Client: The target is the surface antigen domain-containing protein from Ramlibacter.

Its sequence is: MQPLAWTLLAGLGVACPLAWSQGVRSAQDTPLAMFDDEDIRLMQGAIQQALDSGQRVEWRNDKTRSRGTATPSPAATENCRNLAVENRHKSKVGNMKYQFCKVDGTWKAVS

The starting nanobody is: DVQLQASGGGSVQAGGSLRLSCVASQNLSSFWVTGWYRQVPGSQRERVALITRRGTSYAGSVEGRFTISRDNAKNSIYLQMNNLKPEDSAVYYCRAVSFGSYWGQGTQVTVSS

Here is the predicted structure of the unmutated complex.
């Protein structure tokens, strides 16, 4: 006489490969992942300049039809800056937000 | 001072599989882009697969056959290579990008027909 059953069907058993899917075949046309070596070098320089100066910096590579901007803003912690990065590759646009903090004289991404 | 150690290469017949590994000396979260490139003698390194916070990208010639992944607990980046073809033969290099660009030593993959 006992019940009922149920219900393991709750299907909860295989919950979540989903939580880890962000790396595999997530298949987004992310400009950063399409950048060649020169694009990456230009982006690296722009991010460094924006963090150091506190000013928006742009970069462009016509050979690959890539470009981007790095726009710093104040963070709550005084040794940190928020950075909005827009990257473009051909018709694709990607936006990333970072927080960088200065550790031992060097900017490091903390989020 | 970032060190990347690539491994897992070898010889395999066409249609076979290999899994490459790359161990970083730093937490993977400190990098903006990580991934794999390959080079045949006499050519420039070409992008194979990259992974960012926003997702992944594959060269057209490997899409559907190769899968990049990472394990932050092991500071490791992987490339699962299935249905290998002779044209996949190359030295494979892992790369990590932050304010600098860092490369592993490379691991040879040889696919025979």
């Amino acid at each position: 006489m006992q019940p009922l059953a149920w219900t393991l069907l709750a299907g909860l058993g295989v919950a979540c490969p989903l939580a880890w899917s962000q790396g595999v075949r997530s298949a987004q046309d992310t400009p950063l992942a399409m950048f060649d070596d020169e694009d990456i070098r230009l982006m690296q320089g722009a991010i460094q300049q924006a963090l150091d100066s506190g000013q928006r910096v742009e970069w462009r590579n016509d050979k690959t039809r890539s470009r981007g901007t790095a726009t710093p803003s104040p963070a709550a912690t005084e040794n940190c800056r928020n950075l909005a990065v827009e990257n473009r590759h051909k018709s694709k646009v990607g936006n990333m937000k970072y927080q960088f903090c200065k550790v031992d004289g060097t900017w490091k991404a903390v989020s | 001072d970032v060190q990347l150690q690539a491994s897992g290469g070898g010889s395999v017949q066409a249609g076979g599989s290999l899994r490459l590994s790359c161990v970083a000396s730093q937490n993977l979260s400190s990098f903006w882009v990580t991934g794999w490139y390959r080079q045949v003698p006499g050519s420039q390194r070409e992008r194979v697969a990259l992974i960012t916070r926003r997702g992944t990208s594959y060269a057209g010639s490997v899409e559907g056959r190769f899968t990049i992944s990472r394990d932050n607990a092991k500071n490791s980046i992987y490339l699962q290579m299935n249905n290998l073809k002779p044209e996949d033969s190359a030295v494979y290099y892992c790369r990590a990008v932050s304010f600098g660009s860092y490369w592993g030593q490379g691991t040879q993959v040889t696919v025979s027909s």

Consultant: Every structure here, and every verdict on whether binding rises, falls or holds, is computed rather than measured.

Client: With each chain numbered sequentially, what does the binder replacement p.Thr56Asp in CDR2 do?

Consultant: Predicted binding is reduced, so the starting design remains the current lead. Thr56 only grazes target Ser26 and Ala27. The variant cannot be placed reliably, which leaves the cause open.

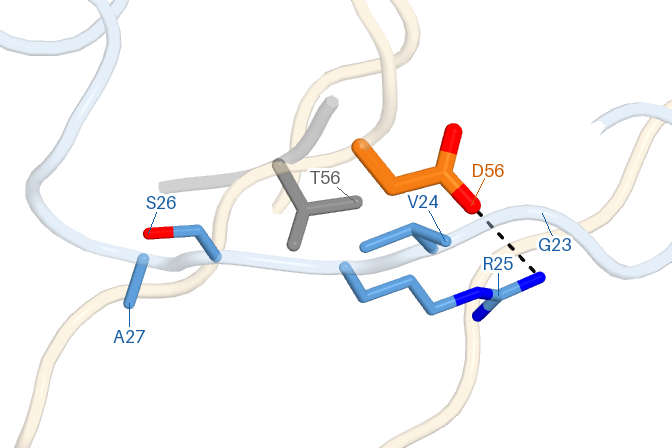
Binder p.Thr56Asp beside target Gly23 to Ala27, with the old side chain gray, the new one orange and target residues blue. The close-ups each come from a single predicted structure, whose polar contacts are dashed; the text goes by what most predictions agree on, which may be fewer bonds.

Client: And p.Ser57Glu, next door?

Consultant: It ranks worse and is dropped. Ser57 rests against target Ala33. A longer, negatively charged side chain may fit poorly there, but the variant's placement is too uncertain to tell.

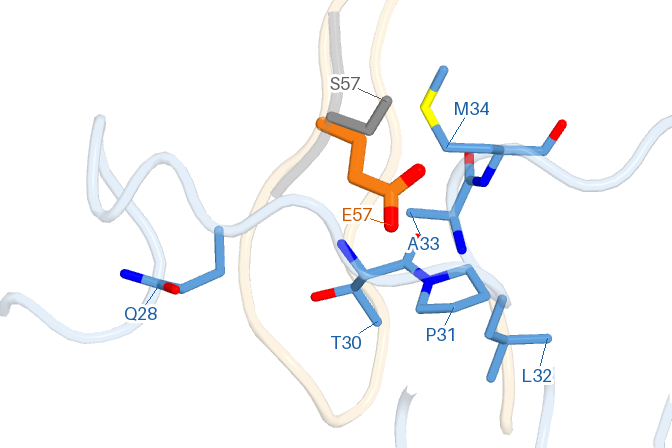
Binder p.Ser57Glu laid onto the earlier pose, near target Gln28, Leu32 and Ala33.

Client: What about p.Ser101Thr in CDR3?

Consultant: Predicted binding is improved, and this becomes the current lead. Ser101 hardly reaches target Gln44, whereas Thr101 hydrogen-bonds to it. Threonine keeps the hydroxyl, and its extra methyl may help orient it. Elsewhere, binder Trp32 gains contact with target Tyr98, while binder Thr52 and Ser57 lose their packing against target Ala33.

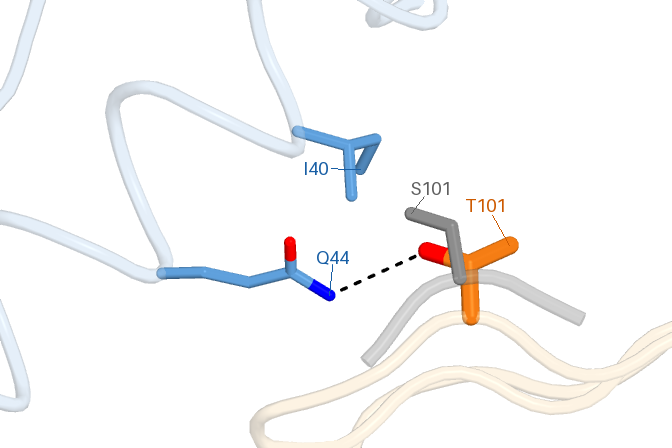
Binder p.Ser101Thr with target Ile40 and Gln44.

Client: How does p.Thr56Leu fare?

Consultant: It ranks better and is carried forward. Thr56 has no stable contact in the current lead, while Leu56 forms a main-chain hydrogen bond with the backbone of target Ala27. Since that bond uses no side-chain atoms, the benefit may come from how the loop sits.

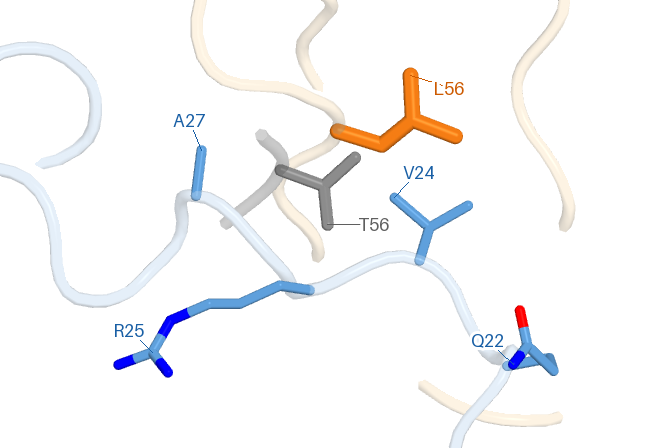
Binder p.Thr56Leu with target Val24, Arg25 and Ala27.

Client: What happens with p.Leu56Thr/p.Phe99Tyr?

Consultant: Predicted binding is greatly reduced, and neither replacement is kept. In the current lead, Leu56 bonds to the backbone of target Ala27, and Phe99 in CDR3 nestles among target Ile47, Gln48, Leu51, Phe100 and Trp107. Tyrosine's hydroxyl might suit that largely hydrophobic patch poorly, but the variant has no dependable pose, and the step also undoes the preceding gain.

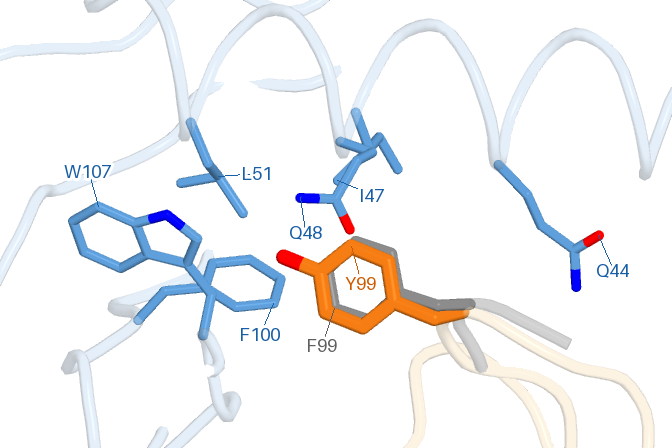
Binder p.Phe99Tyr with target Ile47, Leu51, Phe100 and Trp107.

Client: And p.Ser29Ala/p.Phe99Gln?

Consultant: Predicted binding is essentially unchanged, so the current lead stays. In CDR1, Ser29 skims target Ala109, and Ala29 has no lasting contact. Gln99 gives up most of phenylalanine's packing but still meets target Phe100. It also hydrogen-bonds to the backbone of target Trp107 and, through its own backbone, to target Gln44. Binder Trp32 loses contact with target Gln44 and Phe100. The new polar bonds may offset the lost packing.

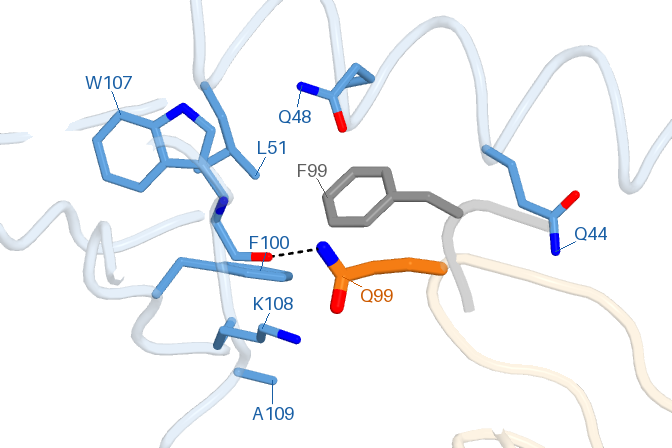
Binder p.Phe99Gln with target Gln44, Phe100 and Trp107.

Client: What does p.Thr52Ala do in CDR2?

Consultant: It ranks worse and is set aside. Both residues lie against target Leu32, but the binder shifts with alanine. Threonine's larger, branched side chain may help seat the loop.

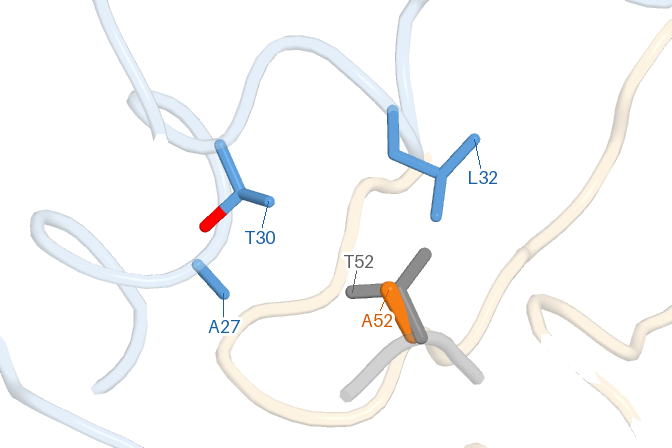
Binder p.Thr52Ala with target Ala27, Thr30 and Leu32.

Client: How about p.Ser98Lys in CDR3?

Consultant: The ranking is about level, and Ser98 stays. Either residue hydrogen-bonds to target Gln44 through its backbone. The binder adopts a different pose with lysine, so the tie says little about how a positive charge suits the earlier arrangement.

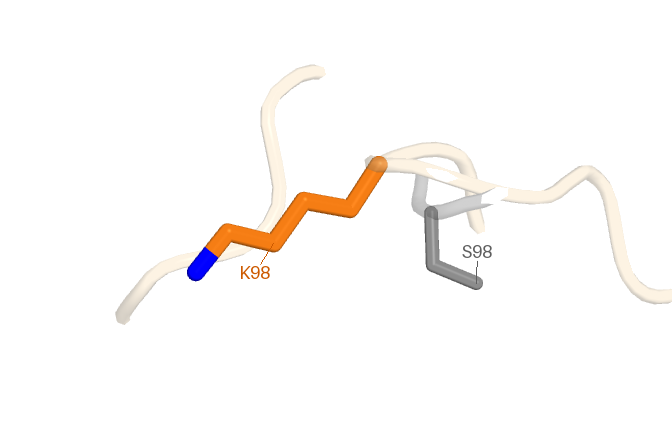
Binder p.Ser98Lys, with no target residue close enough to draw.

Client: And p.Ser98Leu at the same position?

Consultant: Here predicted binding is reduced, so serine again remains. The backbone bond to target Gln44 survives, and the contacts do not explain the decline.

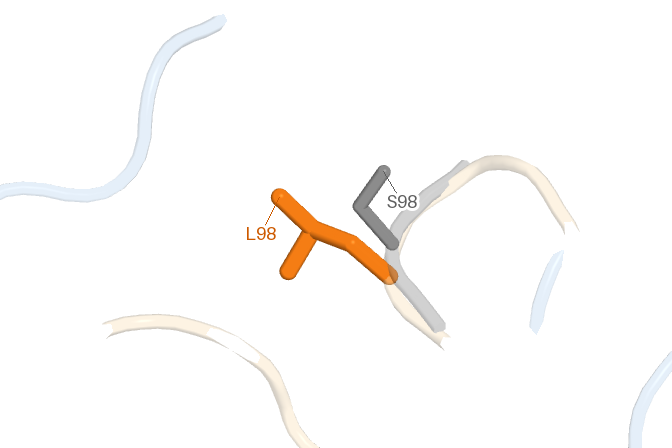
Binder p.Ser98Leu, with no target residue within drawing range.

Client: What comes of p.Gly55Lys in CDR2?

Consultant: It ranks worse and is not adopted. Gly55 lightly brushes target Ala27, while Lys55 finds no steady partner and the binder sits differently. Glycine permits backbone shapes that other residues resist, which may matter in this turn.

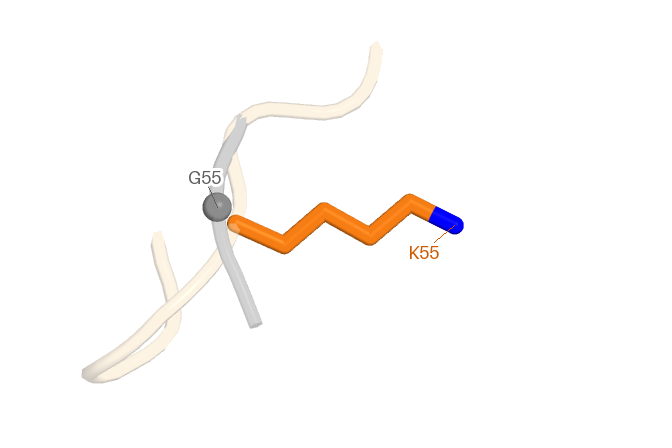
Binder p.Gly55Lys, with the old binder laid onto the new pose and no target residue near enough to show.

Client: What about p.Arg53Asn/p.Ser57Lys, both in CDR2?

Consultant: Predicted binding is sharply reduced, and the current lead stands. Arg53 lies against target Tyr98 and hydrogen-bonds to the backbone of target Ser111, while Ser57 touches target Gln28 and bonds to its backbone. In the variant's different pose, Asn53 bonds to target Thr30 instead, and Lys57 holds nothing consistently. Losing arginine's reach is a plausible cost, though this step cannot separate the two replacements.

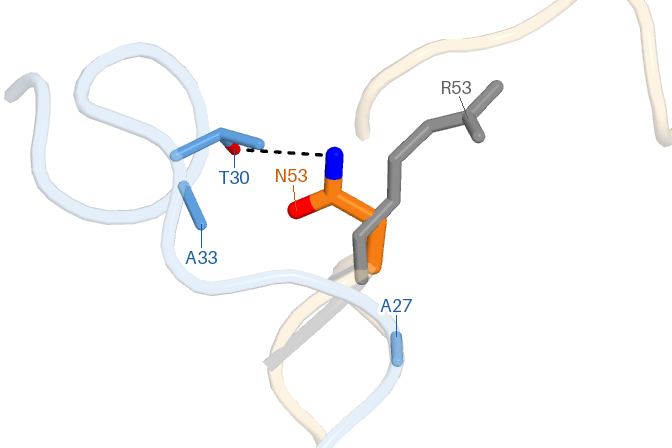
Binder p.Arg53Asn near target Ala27, Thr30 and Ala33, with the old binder laid onto the new pose.

Client: And p.Arg95Val, at the base of CDR3?

Consultant: It ranks far worse and is discarded. Arg95 makes only glancing contact with target Asp37 and Ile40 in the current lead. Val95 has no stable contact, although binder Leu56 gains packing against target Arg25. In the starting design Arg95 forms a salt bridge with target Asp37, so its length and positive charge probably matter more than the light contact suggests.

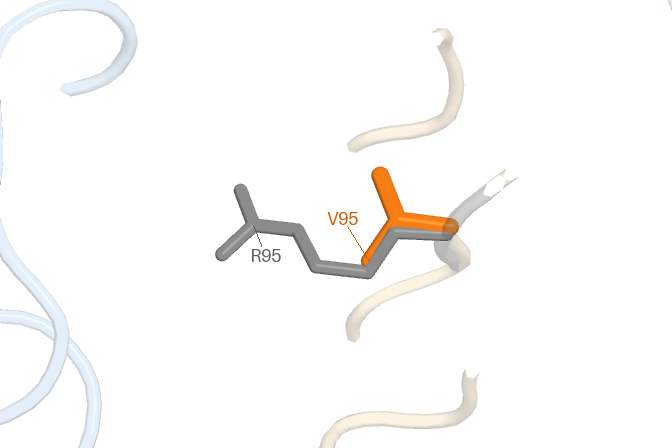
Binder p.Arg95Val, with the old binder laid onto the new pose and no target residue in drawing range.

Client: How does p.Ser98Asp compare?

Consultant: Predicted binding is improved, and Asp98 joins the current lead. The backbone bond to target Gln44 persists, and the backbone of binder Tyr58 gains a hydrogen bond to target Gln28. Target Lys108 is nearby, so aspartate may offer a charge attraction that serine, lysine and leucine cannot.

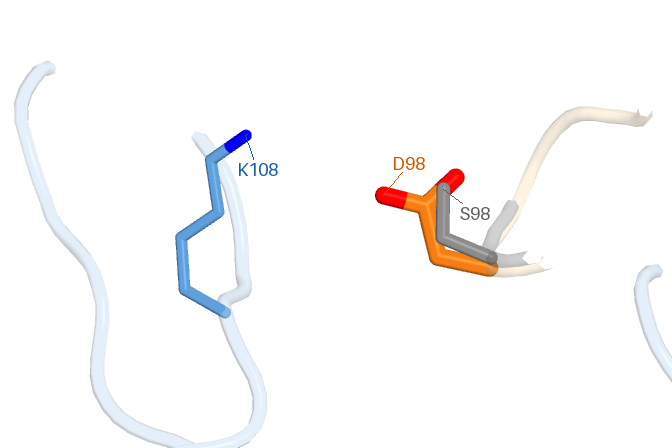
Binder p.Ser98Asp with target Lys108.

Client: What follows from p.Leu56Phe/p.Arg95Leu?

Consultant: The pair ranks worse and is left behind. In the current lead, Leu56 touches target Val24 and pairs backbone to backbone with target Arg25 and Ala27, while Arg95 forms the salt bridge to target Asp37. Neither new residue keeps a steady contact. Binder Arg53 also loses target Met96, and binder Arg54 loses target Thr30 and Asn95. The result fits a need for positive charge at position 95, but Phe56 may contribute too.

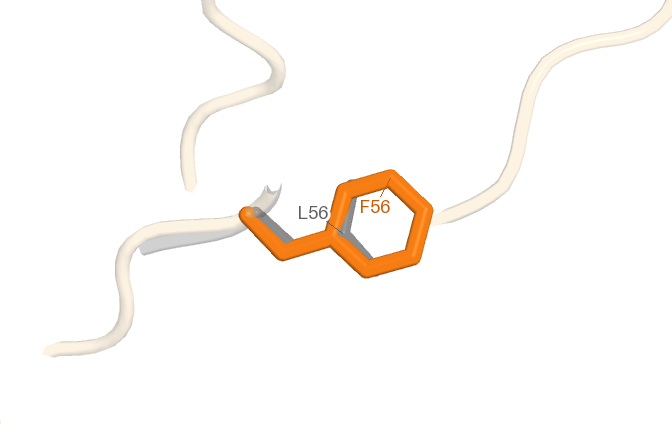
Binder p.Leu56Phe, with the old binder laid onto the new pose and no target residue close enough to appear.

Client: And p.Ser29Trp/p.Ser57Tyr/p.Asp98Gln/p.Phe99Tyr?

Consultant: Predicted binding is much reduced, so none is retained. Trp29 trades a faint contact with target Ala109 for faint ones with Val110 and Ser111. Tyr57 presses against target Gln28 and Met34, where serine makes only light contacts. Gln98 keeps the backbone bond to target Gln44, and Tyr99 keeps phenylalanine's partners. However, binder Trp32 loses target Gln44, and binder Tyr58 loses its bond to target Gln28. Those losses, the missing negative charge or the added hydroxyl at position 99 could each matter.

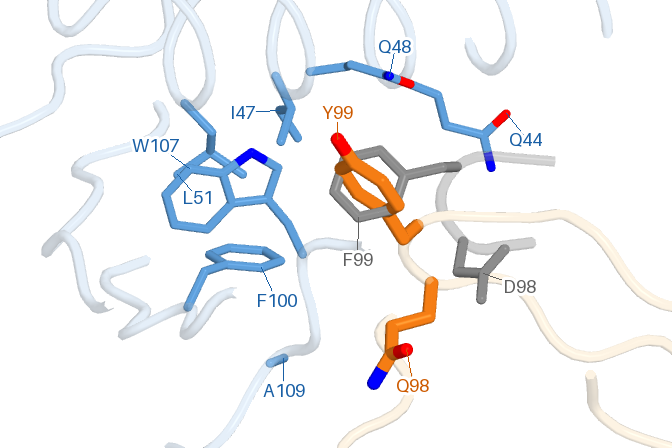
Binder p.Asp98Gln/p.Phe99Tyr with target Gln44, Ile47, Phe100 and Trp107.

Client: What does p.Trp32Ile/p.Arg54Gln/p.Phe99Leu/p.Gly100Ser do?

Consultant: It ranks better, and all four enter the current lead. In CDR1, Trp32 contacts target Met43, Gln44, Ile47, Tyr98 and Phe100, of which Ile32 keeps Tyr98. Gln54 retains arginine's packing against target Thr30 and Met96 but not its bond to the Asn95 backbone. Leu99 still meets target Ile47, Gln48 and Phe100, giving up Leu51 and Trp107, and Ser100 preserves glycine's backbone bond to target Gln44.

Elsewhere, binder Gln26 gains a hydrogen bond to target Lys108, binder Val97 reaches target Gln44, and binder Arg53 loses target Met96. Smaller hydrophobic side chains may let the loops settle differently, but no single replacement can take the credit.

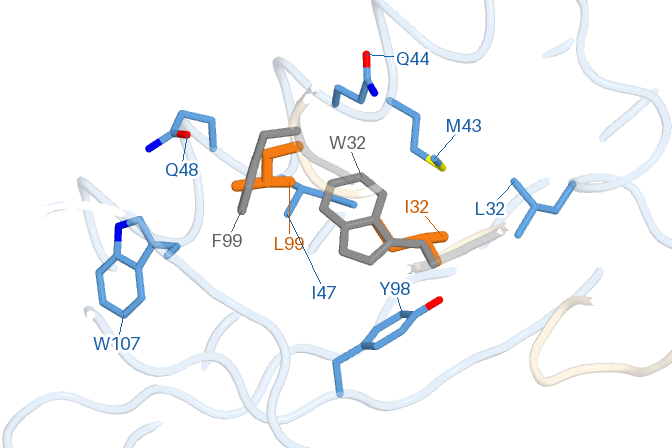
Binder p.Trp32Ile/p.Phe99Leu with target Met43, Ile47, Gln48 and Tyr98.

Client: How about p.Thr34Leu/p.Leu56Thr?

Consultant: With this pair predicted binding is improved, and both are kept. Position 34 in CDR1 has no stable target contact before or after. Leu56 pairs with the backbone of target Gln28 at this point. Thr56 instead pairs with those of target Arg25 and Ala27 and adds a side-chain bond to the Arg25 backbone, which leucine cannot make. Binder Ile32 gains contact with target Leu32, and binder Ser57 bonds to target Gln28. Since leucine outranks threonine in an earlier step, the gain may depend on the changed surroundings or on Leu34.

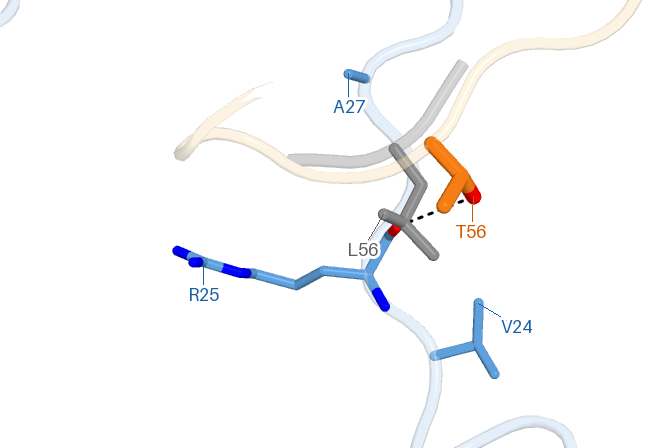
Binder p.Leu56Thr with target Val24, Arg25 and Ala27.

Client: And p.Ser57Lys by itself?

Consultant: Predicted binding is about the same, so Ser57 stays. Lysine keeps the packing against target Gln28 and reaches target Ala33, but lacks serine's hydrogen bond. Binder Tyr58 also loses its bond to target Gln28, while binder Arg53 regains target Met96. This tolerance hints that losing Arg53 drives the earlier paired decline, although the background differs.

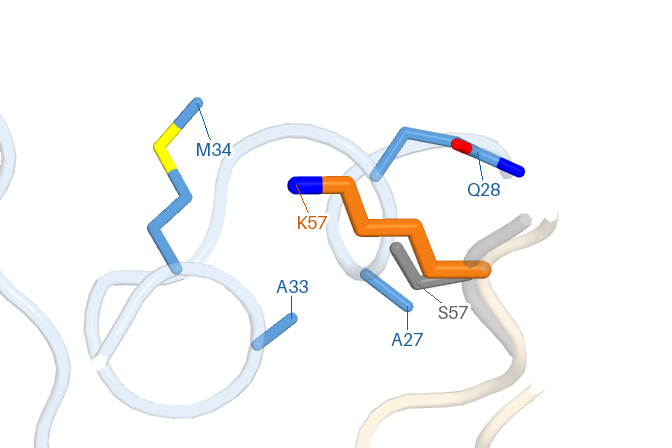
Binder p.Ser57Lys with target Ala27, Gln28, Ala33 and Met34.

Client: Which design ranks best overall?

Consultant: The one carrying p.Trp32Ile/p.Thr34Leu/p.Arg54Gln/p.Ser98Asp/p.Phe99Leu/p.Gly100Ser/p.Ser101Thr. It ranks far better than the start, and its interface is predicted with confidence.

Its sequence is: DVQLQASGGGSVQAGGSLRLSCVASQNLSSFIVLGWYRQVPGSQRERVALITRQGTSYAGSVEGRFTISRDNAKNSIYLQMNNLKPEDSAVYYCRAVDLSTYWGQGTQVTVSS

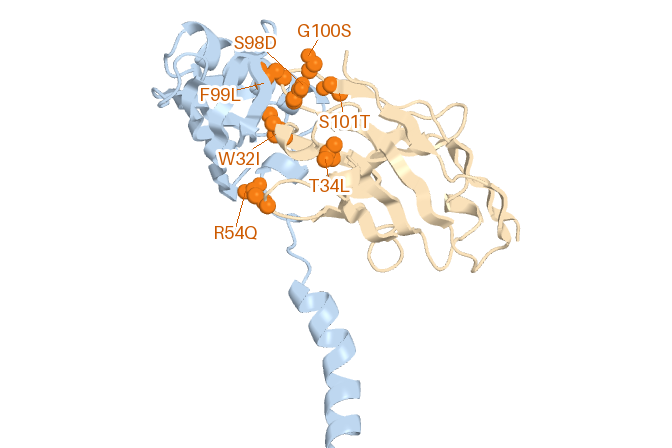
The whole final complex, with the target pale blue, the binder pale orange and side chains that differ from the start as orange spheres.

Client: What does this target want from a binder?

Consultant: In CDR3, the predictions favor complementary charges: in the best design, Arg95 forms a salt bridge with target Asp37, and Asp98 with target Lys108. Target Gln44 takes hydrogen bonds from binder Thr101 and the backbones of Asp98 and Ser100. Moderately sized hydrophobic residues supply the packing, with binder Val97 against target Ile40, Leu99 against target Ile47 and Phe100, and CDR1's Ile32 against target Leu32, Met43 and Tyr98.

In CDR2, they favor main-chain pairing between position 56 and target Arg25 and Ala27, with threonine or leucine depending on context. Alongside it belong Thr52 against target Leu32, a flexible Gly55, and probably a long Arg53 reaching target Tyr98 and Ser111.

They disfavor acidic residues at binder positions 56 and 57, alanine at 52, lysine at 55, leucine at 98 and, especially, a hydrophobic residue in place of Arg95. Tyrosine at 99 also deserves caution: it never appears alone, but both combinations containing it rank far worse.